# Side-chain swaps in a minibinder against an AraC family regulator

The target is an AraC family transcriptional regulator from Paenibacillaceae.

Target sequence: MSVEIVERPTLLAAVIQVPRDGAKVREAWKQVEVLLADHPAVADRENGLVFIPEWQWKTGVETLWVGVEIRDAEGLPQGLQTVSLPARTYARIRVRGDKQRMWETYEELSAWFRSGPYERDTEEGSLGFESNPLHPVNPFDIPADEINDFHFDIYAPIKQP

Starting binder: MTEKELREELIRILKKLIKKAKKYVGNEGSSPVFDKINPEEMTIEELIEKINMFEYILDVYYE

Co-folded model of the target and the binder:
């Protein structure tokens, strides 16, 4: 287990909004991939992003945003929204392993916040995200009942002093 | 609904979710990560947040 505190610059992403549903997340990624194939605005083609409304941990996560980092919103196809996150500090933990290891990693992150001096920012509007390497294996191409080798980073926003 | 009744319902829900989670990871027996979760020892706020996290993981990654 290795939670790292990282600072990230401003993040702009082109996204599709979906309900809390793995099949819908996979469908949205495919749409993002098609709509932005070879599009010059894409800043990072190595990672697919899933944004999580952190304030909904208190009430039940209802909505996710699936997308890719972009340089600017100029010329984006219809059907895409944007997400803009300010430069800020995150707790980052890598998920690497089977279903049990993946679950353990979420529990380790929760325990890290519970026991440490840092507070997770769950105020309204605060977004965390999961960053999914698309190579060598794109996880969005693997059905939920077949996937048992997870590789992604969780970025949980840390409340600023 | 009383606070006691709410708390008992949340405990019941979380125990059901833990059982479902064990099934989905393929370890319905003893599991250190799940066995450390003691719903009867959690506050209402802790129960709610854990339930929401379990539902997120199950709905996004296991279903």
């Amino acid at each position: 287990m290795s939670v790292e505190i990282v600072e990230r610059p401003t993040l702009l992403a082109a996204v599709i909004q979906v309900p809390r549903d793995g099949a819908k997340v996979r469908e949205a990624w495919k749409q993002v991939e098609v709509l932005l194939a070879d599009h010059p605005a894409v800043a990072d083609r190595e990672n697919g992003l899933v944004f999580i409304p952190e304030w909904q941990w208190k009430t039940g996560v209802e909505t996710l945003w699936v997308g890719v980092e972009i340089r600017d919103a100029e010329g984006l196809p219809q059907g895409l929204q944007t997400v803009s996150l300010p430069a800020r500090t995150y707790a980052r933990i890598r998920v690497r392993g089977d279903k049990q290891r993946m679950w353990e990693t979420y529990e380790e992150l929760s325990a890290w916040f519970r026991s440490g001096p840092y507070e997770r920012d769950t105020e309204e509007g605060s977004l965390g995200f999961e960053s999914n390497p698309l190579h060598p294996v794109n996880p969005f191409d693997i059905p939920a009942d077949e996937i048992n080798d997870f590789h992604f980073d969780i970025y949980a926003p840390i409340k600023q002093p | 609904m009383t606070e006691k009744e709410l708390r008992e319902e949340l405990i019941r829900i979380l125990k059901k979710l833990i059982k479902k989670a064990k099934k989905y990871v393929g370890n319905e027996g003893s599991s250190p990560v799940f066995d450390k979760i003691n719903p009867e020892e959690m506050t209402i706020e802790e129960l709610i947040e854990k339930i929401n996290m379990f539902e997120y993981i199950l709905d996004v990654y296991y279903e």

None of these binders has been made or assayed; all structures and outcomes are computed predictions.

## Round 1: F54Y/E63N

Carrying F54Y/E63N, the binder is predicted to bind more strongly than the starting design. Binder F54, in helix 3, rests against target W103. Tyrosine keeps that contact and adds a hydroxyl that hydrogen-bonds to target E107. At the binder's tail, N63 gains a backbone hydrogen bond to target R26. Either bond could contribute, and the pair goes forward as the working design.

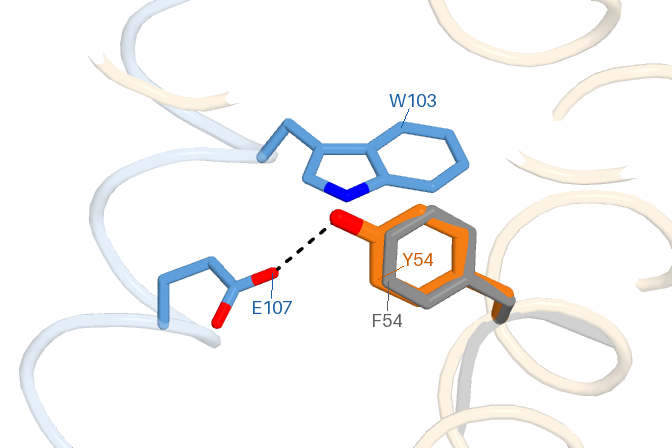
F54Y beside target W103 and E107, with the old side chain gray, the new one orange and target residues blue. In every panel, a dashed line is a polar contact in that particular model; the description keeps to bonds found in a majority of the models.

## Round 2: N52M/Y54V/L58Y/Y61T

N52M/Y54V/L58Y/Y61T, placed in the working design, shifts predicted binding sharply for the worse. In binder helix 3, M52 loses the hydrogen bond to the target's W57 backbone, V54 loses target E107, and Y58 only grazes target W103. Binder Y61 lies against target M102, Y106, F150 and F152 and bonds to E130, whereas threonine reaches only M102. These losses probably compound, and the swaps are dropped.

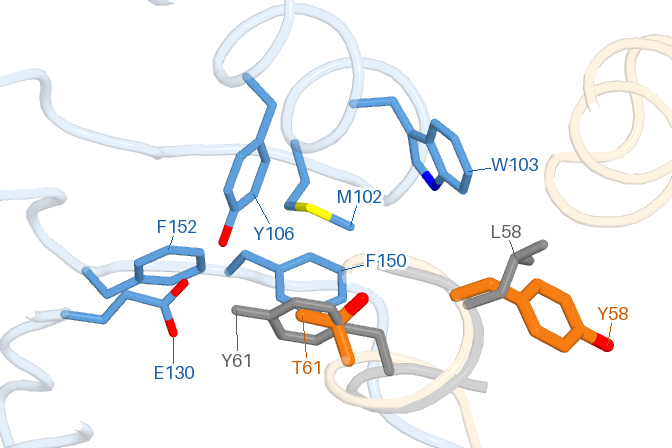
Y61T and L58Y with target M102, W103, Y106, E130, F150 and F152.

## Round 3: N27R/N52H/Y56F/N63D

For N27R/N52H/Y56F/N63D, the computed call is no difference. Binder F56 keeps tyrosine's largely hydrophobic surroundings, including target I52, W57, L64 and Y106, but cannot hydrogen-bond to E130. Binder positions 52 and 63 also lose hydrogen bonds, while R27 preserves one to target Q100. The ring at 56 may matter more than its hydroxyl. The working design stands.

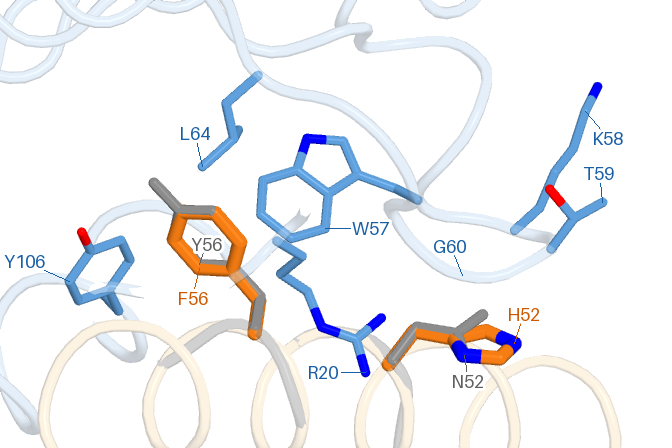
Y56F and N52H among target R20, W57, K58, T59, G60, L64 and Y106.

## Round 4: I37H/V60N

Predicted binding strength for the I37H/V60N variant seems level with the working design. H37, in a binder loop, gains a hydrogen bond to target E107, while binder Y54 loses its packing there, perhaps an even trade. Binder N60, like valine, only skims the target near R20 and L64. Neither swap is kept.

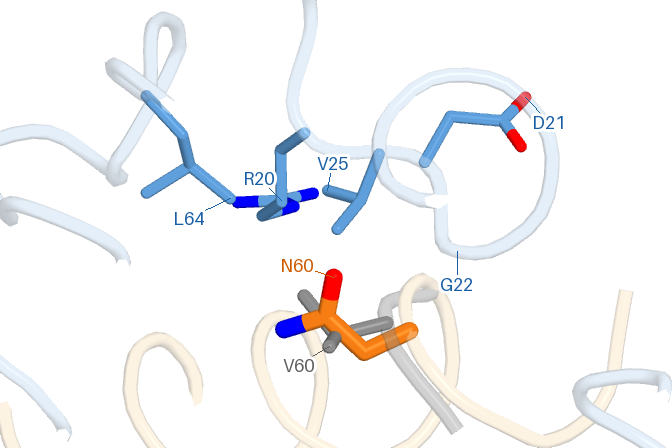
V60N near target R20, D21, G22, V25 and L64.

## Round 5: D59K/Y61N

After D59K/Y61N, the binder is expected to hold the target about as tightly as before. Binder K59 gives up the salt bridge to target R20 but retains the main-chain hydrogen bond to target G22. Binder N61 touches only target F150. The contacts do not explain why so much loss is tolerated, and the working design stays unchanged.

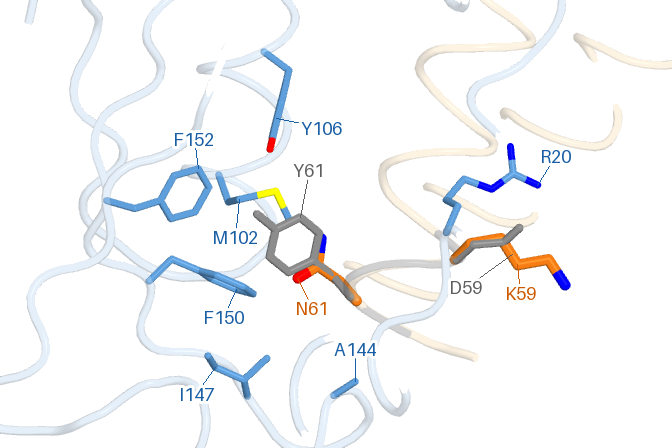
Y61N and D59K with target R20, M102, Y106, F150 and F152.

## Round 6: I48M/Y54V/E55D/Y56F

I48M/Y54V/E55D/Y56F is evaluated for its effect on binding, and the prediction is unfavorable. Binder positions 48 and 55 remain marginal, but V54 and F56 lose their hydrogen bonds to target E107 and E130, respectively. Since Y56F is tolerated in round 3, suspicion falls on Y54V, though it is not isolated. The set is discarded.

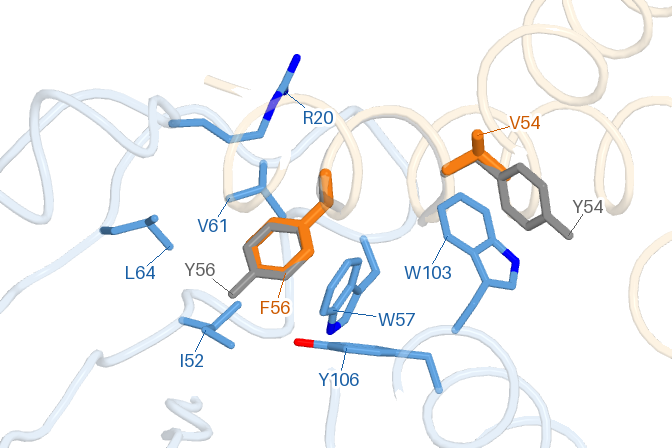
Y56F and Y54V with target R20, I52, W57, V61, L64, W103 and Y106.

## Round 7: K20A/Y24S/Y61K/Y62F

Carrying K20A/Y24S/Y61K/Y62F, the binder is predicted to bind more strongly than the working design. In binder helix 1, Y24 lies against target K99, M102 and W103; the smaller serine instead hydrogen-bonds to W103. Binder F62 now covers those three residues, whereas Y62 only brushes target A144, suggesting that one ring makes room for another.

Binder K61 trades some aromatic packing for a salt bridge with target E130 while still touching M102 and F152, as suits a long hydrocarbon chain with a charged tip. Binder V60 settles against target R20 and L64, and position 20 has no lasting contact. All four swaps enter the working design.

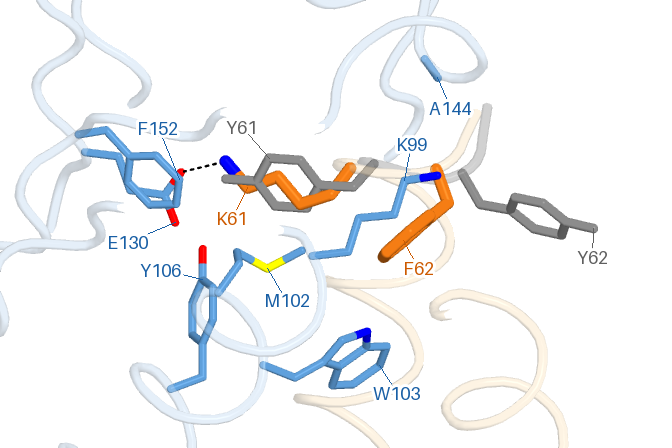
Y61K and Y62F with target K99, M102, W103, Y106, E130, A144 and F152.

## Round 8: E45W/Y54N/E55Y/Y56H

E45W/Y54N/E55Y/Y56H, introduced into the working design, greatly weakens modelled binding. Binder W45 forfeits a salt bridge to target K58, and N54 bonds to target W103 in place of E107. Binder H56 still bonds to target E130 but no longer reaches R20 or L64, while position 55 stays peripheral. Binder S24 and N63 also lose their hydrogen bonds. Shrinking both tyrosines plausibly loosens the fit, and nothing is retained.

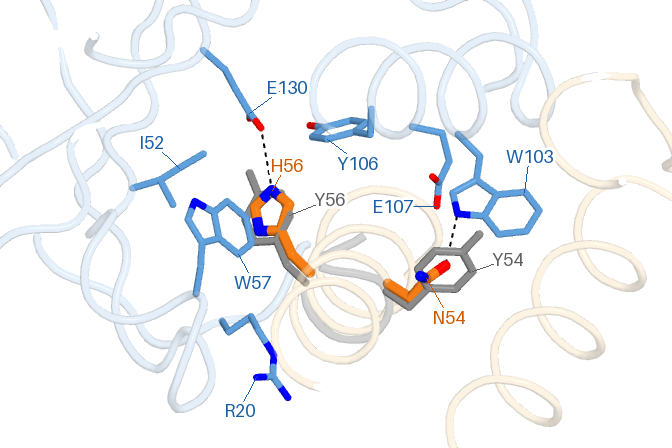
Y56H and Y54N with target R20, I52, W57, W103, Y106, E107 and E130.

## Round 9: N27S/E55K

For N27S/E55K, the prediction is no difference. Binder loop position 27 has no persistent partner with either residue, and position 55 only brushes target R20 whichever charge it bears. Both seem too peripheral to matter here, so the working design stands.

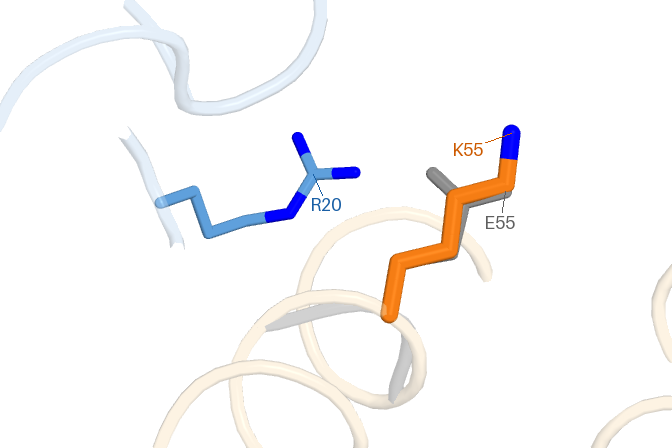
E55K beside target R20.

## Round 10: D59N/V60I

Computed binding strength for D59N/V60I appears level with the working design. Uncharged binder N59 loses the salt bridge to target R20, but binder E55 picks one up, possibly compensating. Binder I60 adds contact with target D21 to no evident benefit. Neither swap goes forward.

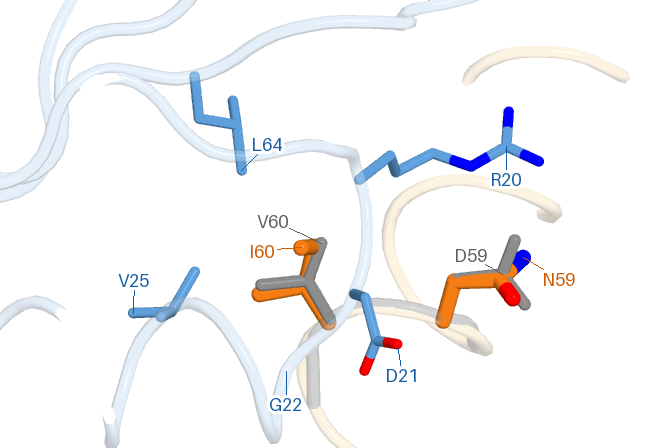
V60I and D59N with target R20, D21, G22, V25 and L64.

## Round 11: E46V/K50L

After E46V/K50L, the modelled binder holds on about as tightly as the working design. Binder K50 pairs with target E107 but also sits near the positive target R114, so leucine removes an attraction and a repulsion that may cancel. Binder V46 gains packing against R114. The pair is set aside.

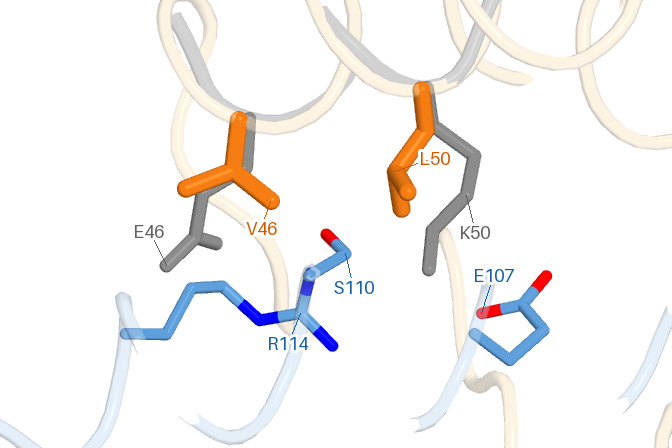
K50L and E46V with target E107, S110 and R114.

## Round 12: N52M/V60L

N52M/V60L is assessed, and its predicted effect on binding is neutral. Binder M52 exchanges the hydrogen bond to the target's W57 backbone for contact with T59, and binder L60 keeps valine's partners. This suggests that N52M alone does not account for the large loss in round 2. The working design is unchanged.

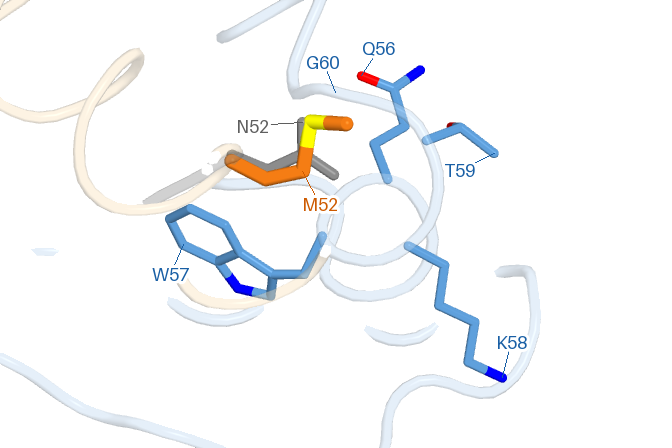
N52M beside target Q56, W57, K58, T59 and G60.

## Round 13: S24Y/Y54F/K61Y/N63E

Carrying S24Y/Y54F/K61Y/N63E, the binder is expected to be weaker than the working design. Restoring these starting residues removes hydrogen bonds to target W103, E107 and R26 and puts binder E63 near the similarly negative target D21. Binder Y61 regains broad packing but gives up the salt bridge to target E130. The packing apparently cannot repay the polar losses, and the swaps are rejected.

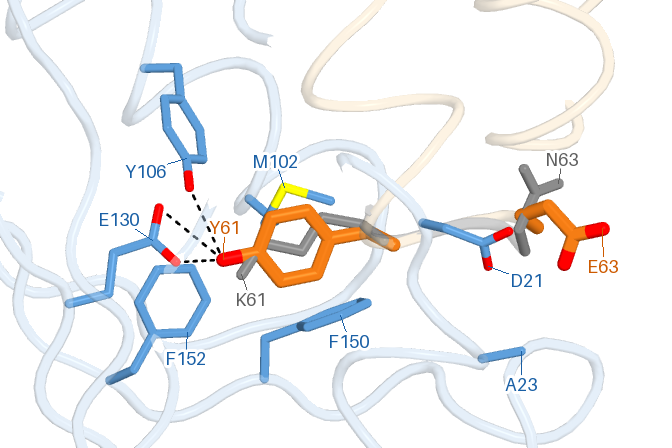
K61Y and N63E with target D21, A23, M102, Y106, E130, F150 and F152.

## Round 14: S24W/V33W/E49Y/K61Y

Predicted binding strength for S24W/V33W/E49Y/K61Y is lower than for the working design. Binder W24 spreads across target K99, M102, W103 and F150, and binder W33, in helix 2, reaches target E108. Yet serine's hydrogen bond disappears, binder Y49 and Y61 lose salt bridges to target K58 and E130, and binder V60 and F62 lose packing. Bulk seems a poor substitute for these interactions, and none of it is kept.

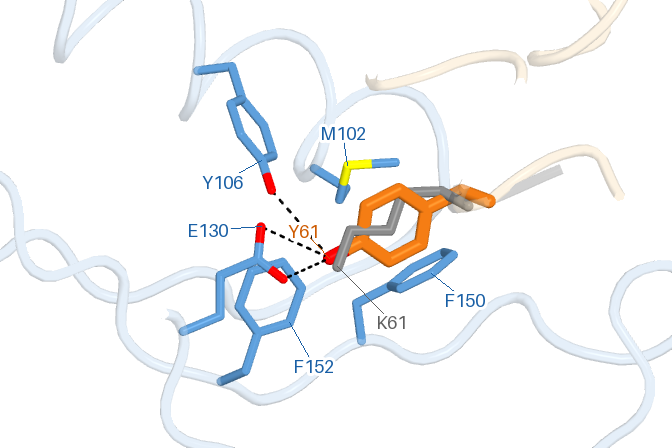
K61Y with target M102, Y106, E130, F150 and F152.

## Round 15: S24Y/Y54F/L58F/K61Y

S24Y/Y54F/L58F/K61Y, placed in the working design, shifts computed binding unfavorably. Binder F58 rests on target W103 as leucine does, while the other swaps again remove hydrogen bonds to target W103 and E107 and the salt bridge to E130. Binder N63 is untouched, suggesting that the decline in round 13 does not require N63E. The working design stands.

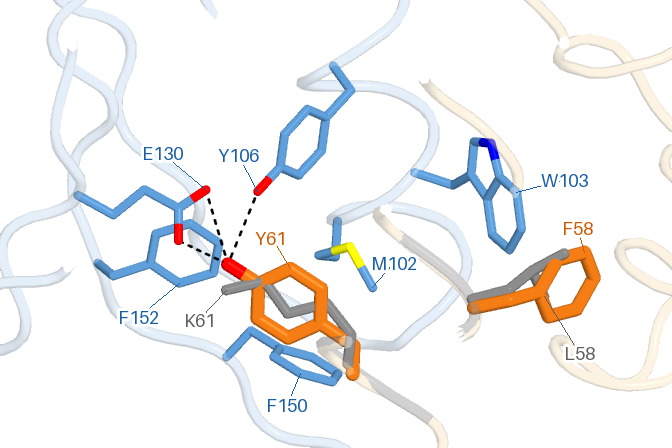
K61Y and L58F with target M102, W103, Y106, E130, F150 and F152.

## Round 16: S24Y/I37M/Y54F/N63E

For S24Y/I37M/Y54F/N63E, the computed call is worse. Binder M37 gains packing on target E107, and binder E63 keeps its backbone bond to target R26 while approaching the negative D21. Binder K61 is still present, so the hydrogen bonds lost at 24 and 54 are plausible causes, though their effects cannot be separated. The set is dropped.

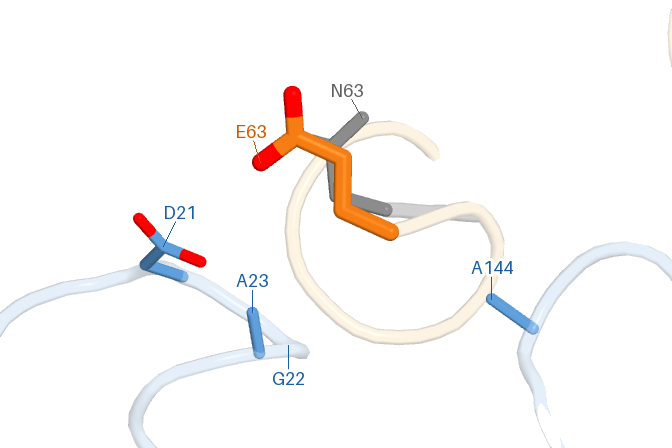
N63E near target D21, G22, A23 and A144.

## Round 17: E49I/E55K

After E49I/E55K, the binder's predicted grip is about the same as the working design's. Binder I49 loses the salt bridge to target K58 and just grazes W57, while binder K55 stays marginal. That bridge may be dispensable because binder E45 also pairs with K58. Neither swap is adopted.

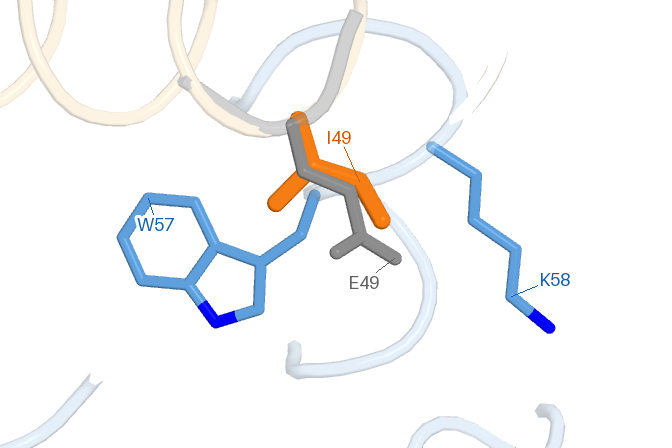
E49I beside target W57 and K58.

## Round 18: A20K/E49V

A20K/E49V is evaluated, and the prediction for binding is neutral. Binder V49 trades the bridge to target K58 for packing on W57. Binder position 20 again has no stable contact, suggesting that K20A contributes little in round 7. The working design remains as it is.

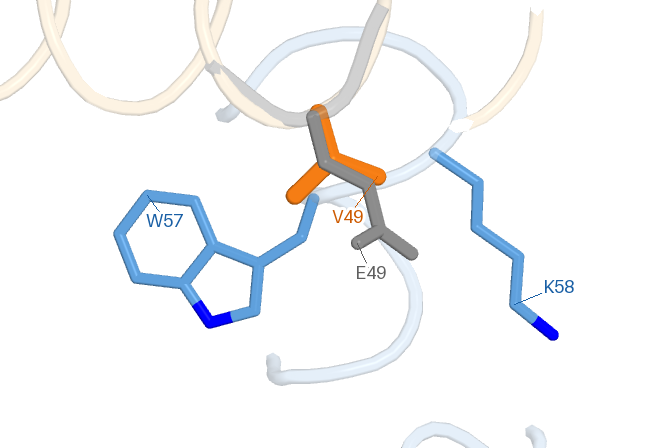
E49V beside target W57 and K58.

## Round 19: V33E/D59N

Carrying V33E/D59N, the binder is predicted to be no different from the working design. Binder E33 loses contact with target E107 and brings negative charge near target E104, without an apparent net penalty. As in round 10, binder E55 takes over the salt bridge to target R20 that N59 cannot form. These swaps are not kept.

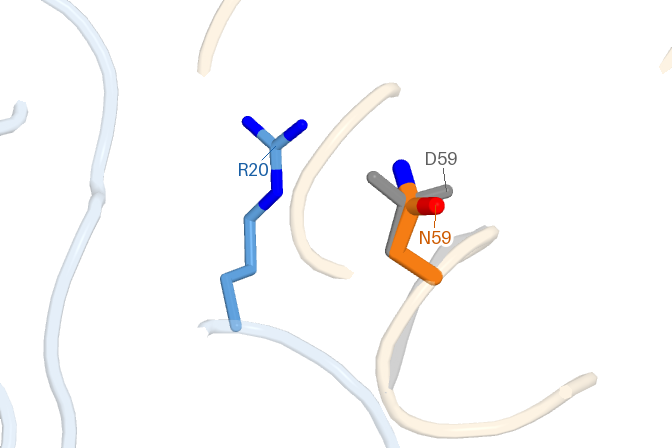
D59N beside target R20.

## The resulting design: K20A/Y24S/F54Y/Y61K/Y62F/E63N

The best design combines rounds 1 and 7. It is predicted to bind better than the start, with a confidently modelled interface.

Final binder: MTEKELREELIRILKKLIKAAKKSVGNEGSSPVFDKINPEEMTIEELIEKINMYEYILDVKFN

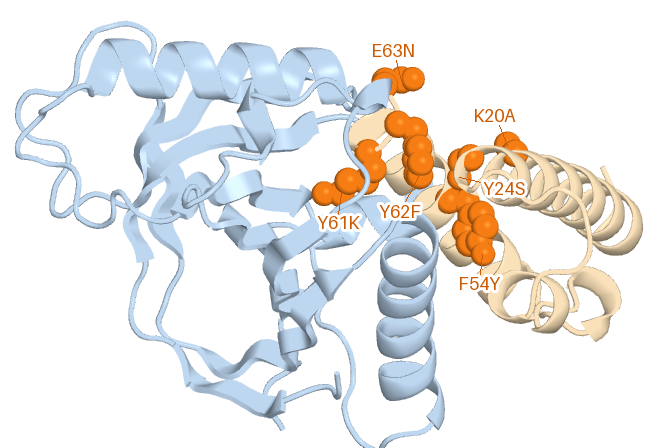
The whole final complex, with the target pale blue, the binder pale orange and side chains that differ from the start as orange spheres.

## What this target wants from a binder

The predictions favor hydrophobic cover around target M102 and W103, supplied by binder A21, F34, Y54, I57, L58 and F62. They also favor a large aromatic ring at binder 56, tyrosine or phenylalanine, against target I52, W57, L64 and Y106. Helix 3 carries most of this interface.

Around that core, the favored designs pair binder Y54 with target E107, a small binder S24 with target W103, and binder K61 with target E130. These preferences are inferred from grouped swaps, and position 61 also tolerates asparagine in one setting. Binder positions 20, 27, 49, 52, 55, 59 and 60 accept substitutions with little predicted change.

The predictions argue against replacing binder Y54, putting a bulky ring back at 24 alongside F62, or shrinking several helix 3 aromatics together. Every variant that does one of these is predicted to bind less well, even when it gains contacts elsewhere.